# Nanobody mutants against a DUF4351 domain-containing protein

The target was a DUF4351 domain-containing protein from Poribacteria bacterium.

Target sequence: MANQQGIHQGAKESTIEGILEALELRFRPNPMPDLKPILAGIDDLQRLKQLRRAAMQAETLEEFTSTLSDESL

Starting nanobody, numbered sequentially along the chain: QVQLVESGGGLVQAGGSLRLSCAASGSTFSIHTDGWYRQAPGKERELVAAINARSGGPYYADSVKGRFTISRDNAKNTVYLQMNSLKPEDTAVYYCAAFILAEFEWYWGQGTQVTVSS

Modelled complex:
């Protein structure tokens, strides 16, 4: 069975995929830039979950992208 | 506008090392993340490594972990990829890239060839 590190890594990967899906569905960037290098460098799962919430709730793409630049969260 | 120029590619024997450089010019303070991608003939371009321009936090693809190191010299606006223990499978055109968050877009260099012979 997966250990705690594998479970944590799986949760991060699933959260990242959720962010990408939400952005595609809601904002339809054309083309969608590769965000994996930006998101995969985030070790804090709570930060990734916050970004997923922002991707689902932001009114504009600019509102979401401002969340990416905010280091205090 | 950001312009990127790669250098340092070449021919090297397996087990050898190379250091790639990527000099950025233009609106370089706007760069959020620098990256190195590579593309071998007949394959899709793949991410190799990335570095957050502000925190310096790196990311590496599994295939290069422990062998490659990405770093950034903020004073020179230059990103490096130190490639050690090179394998023939590392043969590709290597592209540096810079993500500008305000534009939601990657800017790309023209690429530098790395060839690893057995």
């Amino acid at each position: 069975m997966a250990n705690q590190q594998g479970i944590h890594q799986g949760a991060k990967e699933s959260t990242i995929e959720g962010i990408l899906e939400a952005l595609e569905l809601r904002f339809r960037p054309n083309p969608m830039p590769d965000l994996k290098p930006i998101l995969a460098g985030i070790d804090d799962l709570q930060r990734l979950k916050q970004l997923r919430r922002a991707a689902m709730q932001a009114e504009t793409l600019e509102e979401f992208t401002s969340t990416l630049s905010d280091e205090s969260l | 506008q950001v312009q990127l120029v790669e250098s340092g590619g070449g021919l090297v024997q397996a087990g050898g090392s190379l250091r790639l450089s990527c000099a950025a010019s233009g609106s370089t303070f706007s760069i959020h993340t620098d990256g190195w991608y590579r593309q071998a003939p007949g394959k899709e371009r793949e991410l190799v490594a990335a570095i957050n321009a502000r925190s310096g936090g790196p990311y590496y693809a599994d295939s290069v972990k422990g062998r490659f190191t990405i770093s950034r010299d903020n004073a020179k606006n230059t990103v490096y990829l130190q490639m050690n223990s090179l394998k023939p499978e590392d043969t590709a055109v290597y592209y540096c890239a810079a993500f500008i968050l305000a534009e939601f877009e990657w800017y790309w260099g023209q690429g530098t060839q790395v060839t690893v012979s057995s």

All structures and outcomes here are computed predictions, unverified by measurement.

## 1. Tyr59→Glu and Phe104→Ser

Carrying Tyr59→Glu and Phe104→Ser, the nanobody was predicted to bind far more weakly than the starting design, the first reference. No reliable pose emerged. In CDR2, Tyr59 had rested on target Ala40, while Phe104 in CDR3 had covered target Pro29, Pro33, Leu35, Leu61 and Thr65. Polar replacements probably suited these nonpolar surfaces poorly.

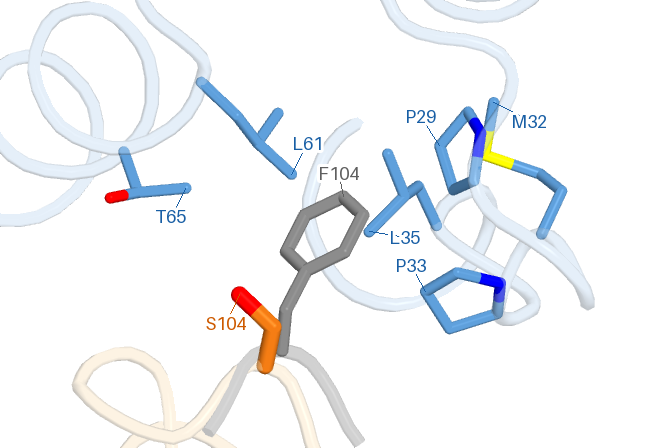
Phe104→Ser overlaid on the reference pose near target Pro33, Leu35 and Leu61, with the old side chain gray, the new orange and target residues blue. Here and below, any dashes link polar atoms that lie close in one sampled model; only those that persist from model to model count as bonds in the text.

## 2. His32→Ile and Arg54→Tyr

In the His32→Ile, Arg54→Tyr mutant, predicted binding was far weaker than in the reference. His32 in CDR1 had lain against target Ile38, and Arg54 in CDR2 had no stable partner. The mutant could not be placed reliably, leaving the cause unclear.

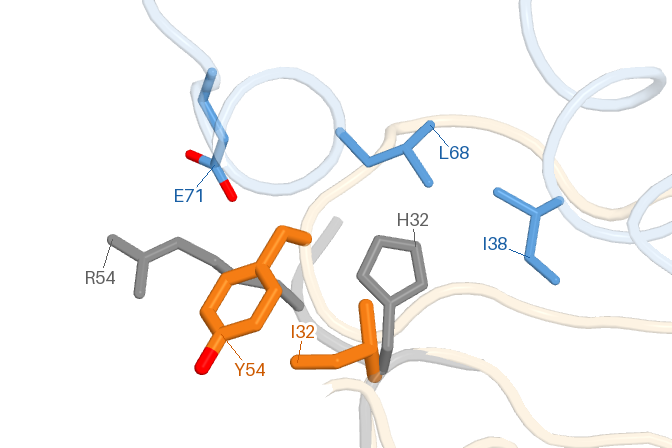
His32→Ile and Arg54→Tyr overlaid on the reference pose, with target Ile38, Leu68 and Glu71.

## 3. Tyr59→Val

For Tyr59→Val, the computed verdict was favorable, and this mutant became the reference. Valine kept the contact with target Ala40, suggesting that a compact hydrophobic group sufficed there. Binder His32 and Ala50 loosened from target Ile38 and Pro37, respectively, so the contacts did not explain the gain.

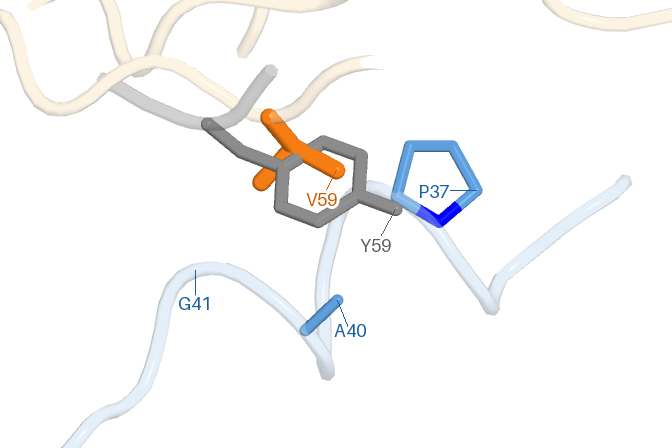
Tyr59→Val beside target Pro37, Ala40 and Gly41.

## 4. Phe99→Ile

Taken on its own, Phe99→Ile appeared to disfavor modelled binding strongly. The CDR3 ring had spanned target Pro33, Leu35 and Ile38, whereas isoleucine reached only Ile38. The pose shifted, and despite some new contacts, binder Thr33, Phe104 and Trp106 lost target Ile38, Leu35 and Pro37, respectively. The broad ring probably helped seat its neighbors.

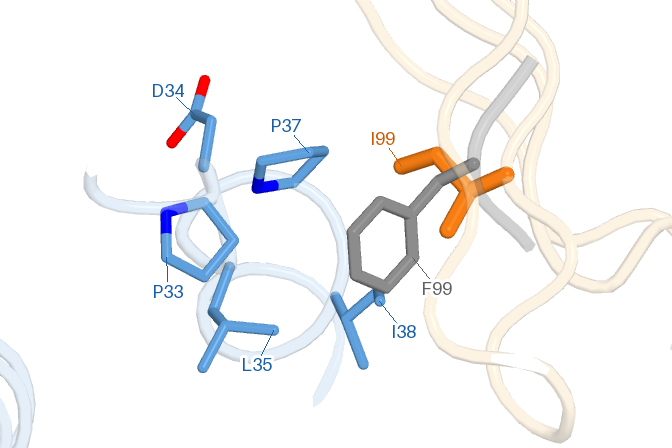
Phe99→Ile with target Pro33, Leu35 and Ile38.

## 5. Ala50→Tyr and Phe104→Asn

With Ala50→Tyr and Phe104→Asn, the nanobody was probably a much weaker binder than the reference, and its pose was uncertain. Ala50 in CDR2 had only grazed target Pro37. Tyrosine may have crowded that spot, or asparagine may have failed to cover the hydrophobic patch beneath Phe104.

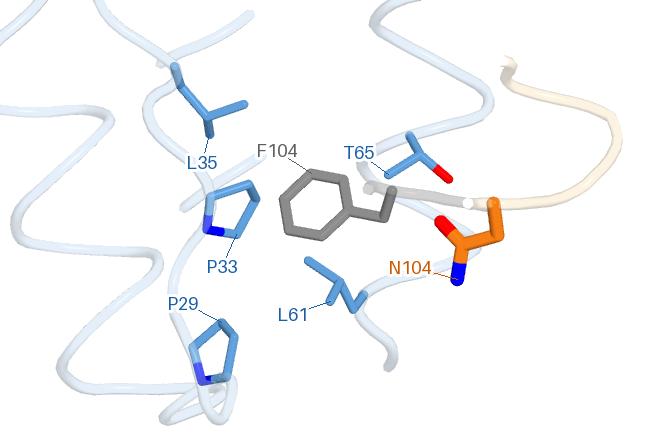
Phe104→Asn overlaid on the reference pose, with target Pro33, Leu35 and Leu61.

## 6. Val59→Trp and Trp106→Asn

The Val59→Trp, Trp106→Asn mutant was expected to bind far less well, and gave no dependable pose. Trp106 in CDR3 had lain across target Pro33, Pro37 and Ile38 while hydrogen-bonding to the Asp34 backbone. Losing that ring, or adding bulk against target Ala40, could have been responsible.

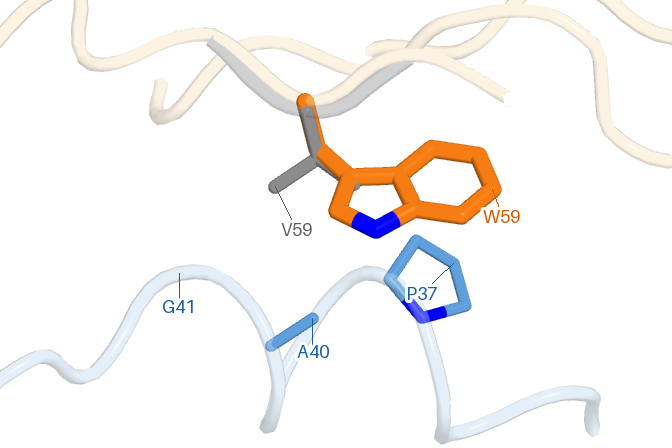
Val59→Trp overlaid on the reference pose, with target Pro37, Ala40 and Gly41.

## 7. Arg54→Gly and Val59→Tyr

Looking at Arg54→Gly with Val59→Tyr, the prediction was strongly unfavorable. In this reference, Arg54 formed a salt bridge with target Glu71, which glycine could not replace. Tyr59 still met target Ala40, and binder His32, Thr33 and Ala50 gained contacts. Losing the charge pair and undoing the earlier valine replacement may both have hurt.

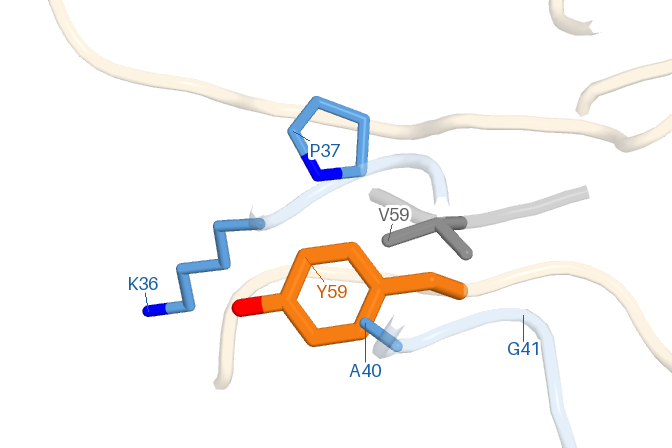
Val59→Tyr near target Lys36, Pro37 and Ala40.

## 8. His32→Asn and Asn52→Arg

Taken together, His32→Asn and Asn52→Arg sharply reduced predicted binding. Asn32 lost histidine's faint contact with target Ile38. In CDR2, where Asn52 had no steady partner, arginine merely brushed target Ile38, Ile42 and Glu71. An unpaired charge beside hydrophobic residues may have been costly.

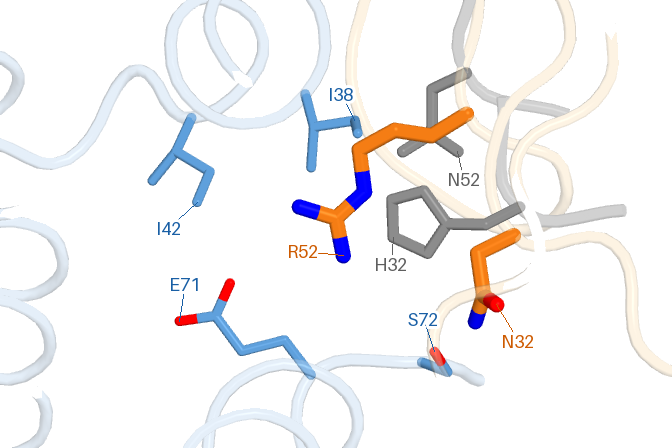
Asn52→Arg and His32→Asn with target Ile38, Ile42 and Glu71.

## 9. His32→Tyr and Gly57→Arg

Carrying His32→Tyr and Gly57→Arg, the nanobody was probably a stronger binder, and it became the reference. Where histidine had grazed target Ile38, tyrosine pressed against Ile38 and Ser69 and hydrogen-bonded to the Leu68 backbone, plausibly thanks to its longer reach. Arg57 in CDR2 met target Gly41, whereas glycine had no lasting contact. Either replacement could have contributed.

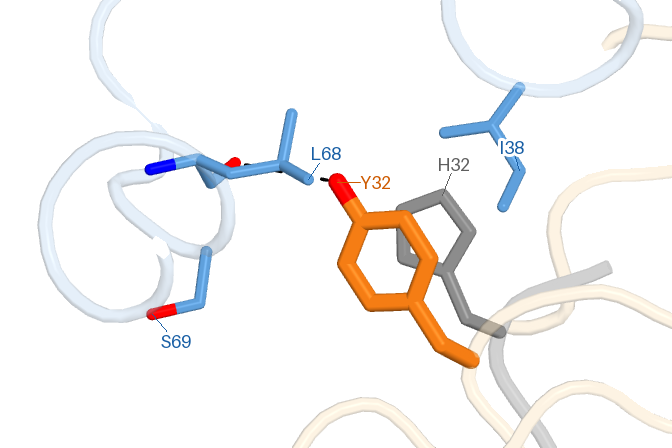
His32→Tyr with target Ile38, Leu68 and Ser69.

## 10. Tyr32→Asn and Thr33→Ser

In the Tyr32→Asn, Thr33→Ser mutant, modelled binding was much weaker, with no trustworthy pose. Both original CDR1 residues had leaned on target Ile38. Removing the ring and threonine's methyl group probably reduced that cover, and asparagine was likely too short for tyrosine's hydrogen bond.

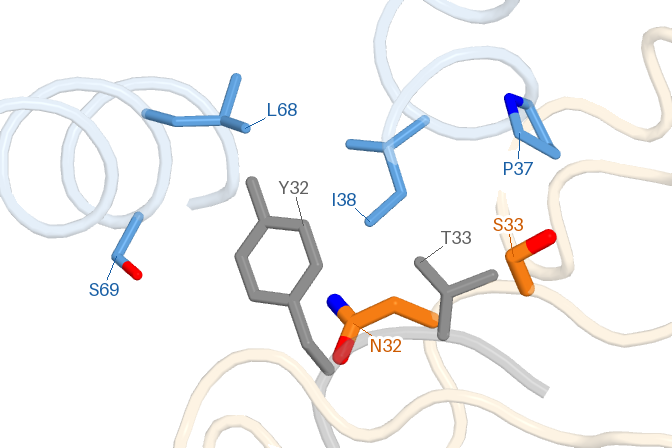
Tyr32→Asn and Thr33→Ser with target Pro37, Ile38 and Leu68.

## 11. Ala50→Ile and Glu105→Arg

For Ala50→Ile with Glu105→Arg, the computed verdict was favorable, and both were carried into the new reference. Isoleucine turned a glancing contact with target Pro37 into packing on Pro37 and Ile38, although binder Trp106 lost Pro37. Arg105 in CDR3 only skimmed target Pro33, where glutamate had made no steady contact. Better hydrophobic filling was a plausible cause, but the charge reversal was not tested separately.

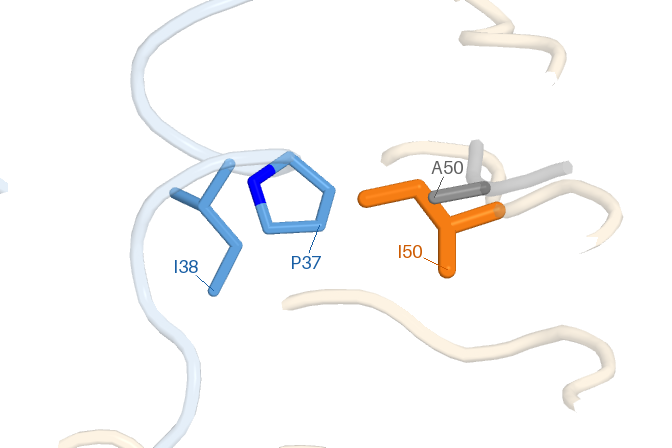
Ala50→Ile against target Pro37 and Ile38.

## 12. Phe104→Tyr and Trp106→Val

As a pair, Phe104→Tyr and Trp106→Val appeared strongly to disfavor predicted binding, and no reliable pose was found. Tyrosine brought a hydroxyl to the hydrophobic patch around target Leu35 and Leu61. Valine lacked both the ring that had covered target Pro33 and Ile38 and any side-chain donor for the Asp34 backbone.

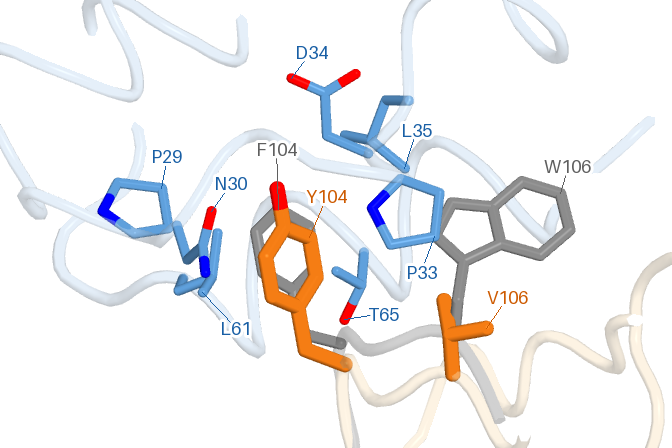
Phe104→Tyr and Trp106→Val overlaid on the reference pose, with target Pro33, Asp34, Leu35 and Leu61.

## 13. Ser55→Thr and Arg57→Ser

With Ser55→Thr and Arg57→Ser, predicted binding was about the same, and the reference was kept. Neither residue at CDR2 position 55 engaged the target steadily. Arg57 by now only brushed target Gly41, as did serine, while binder Val59 lost target Ala40. Arginine therefore seemed dispensable here.

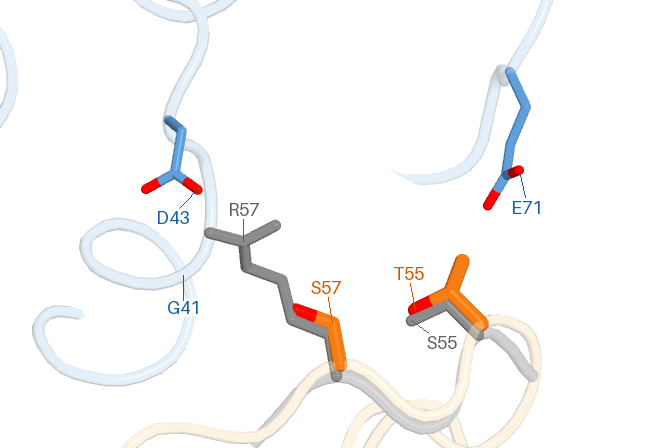
Arg57→Ser and Ser55→Thr near target Gly41, Asp43 and Glu71.

## 14. Leu101→Ile and Phe104→Tyr

In the Leu101→Ile, Phe104→Tyr mutant, computed binding was weaker than in the reference. Ile101 in CDR3 kept target Thr65 and Ser69 and added Leu68, while Tyr104 retained phenylalanine's partners. The contacts did not explain the decline, though a buried hydroxyl or isoleucine's different branching might.

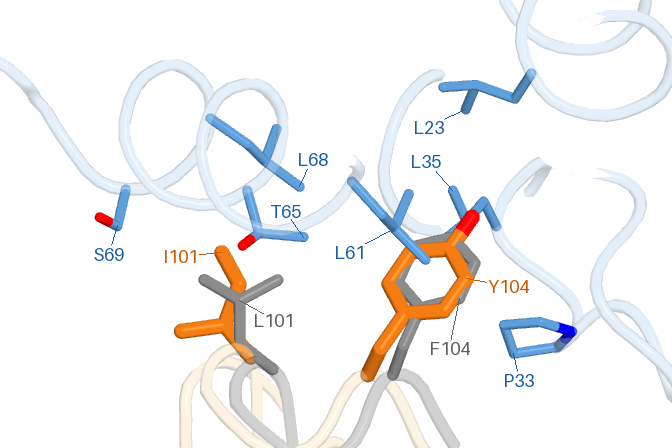
Phe104→Tyr and Leu101→Ile with target Leu35, Leu61, Thr65 and Leu68.

## 15. Phe99→Leu and Trp106→Asn

Looking at Phe99→Leu with Trp106→Asn, the prediction was unfavorable. Leu99 kept target Pro33 but lost Leu35 and Ile38. Asn106 preserved Pro33 and the Asp34 backbone hydrogen bond, but also lost Ile38. Binder Val59 left target Ala40, while binder Leu101 and Phe104 gained target Leu68 and Met32, respectively. These gains apparently could not offset the missing rings.

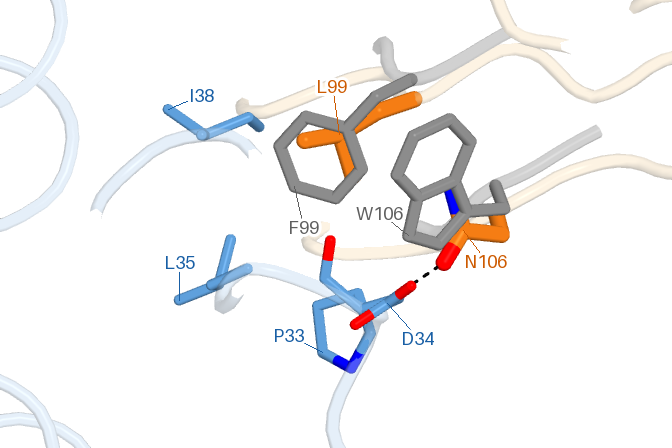
Phe99→Leu and Trp106→Asn with target Pro33, Asp34, Leu35 and Ile38.

## 16. Ile50→Arg and Phe99→Trp

Together, Ile50→Arg and Phe99→Trp greatly weakened modelled binding and left the pose unresolved. Arginine introduced a charge where isoleucine had covered target Pro37 and Ile38. Tryptophan may also have overfilled the space beside target Pro33 and Leu35.

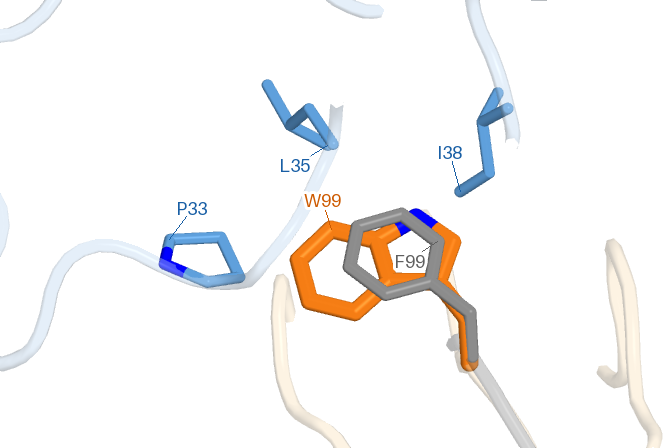
Phe99→Trp overlaid on the reference pose, with target Pro33, Leu35 and Ile38.

## The best design and what the target favored

Mutant 11 was best overall, carrying His32→Tyr, Ala50→Ile, Gly57→Arg, Tyr59→Val and Glu105→Arg. It was predicted to bind far better than the starting design, with a confidently modelled interface.

Final sequence: QVQLVESGGGLVQAGGSLRLSCAASGSTFSIYTDGWYRQAPGKERELVAIINARSGRPVYADSVKGRFTISRDNAKNTVYLQMNSLKPEDTAVYYCAAFILAEFRWYWGQGTQVTVSS

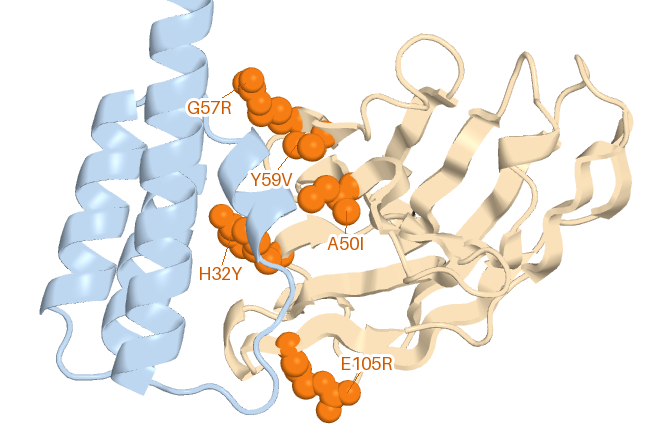
The final complex, with the target pale blue, the nanobody pale orange and the changed side chains as orange spheres.

The predictions favored a largely hydrophobic interface led by CDR3. Binder Phe99 spanned target Pro33, Leu35 and Ile38, Phe104 covered the patch around Leu35 and Leu61, and Trp106 combined packing with a hydrogen bond to the Asp34 backbone. Binder Leu101 rested on target Thr65 and Ser69.

Around that core, the models favored aliphatic side chains: binder Ile50 on target Pro37 and Ile38, and Val59 on Ala40. Binder Thr33 met target Ile38, while framework Leu47 and Tyr37, never varied, contacted target Pro37 and hydrogen-bonded to Asp34, respectively. Tyr32 arrived in an improved mutant, though its contacts were not among the final interface's steady ones.

The predictions argued against shrinking the CDR3 rings, adding polarity at binder position 104, placing charge beside target Pro37 and Ile38, or using bulky aromatics at binder position 59. Only Tyr59→Val and Phe99→Ile were tested alone, so the other preferences remained inferences from paired replacements.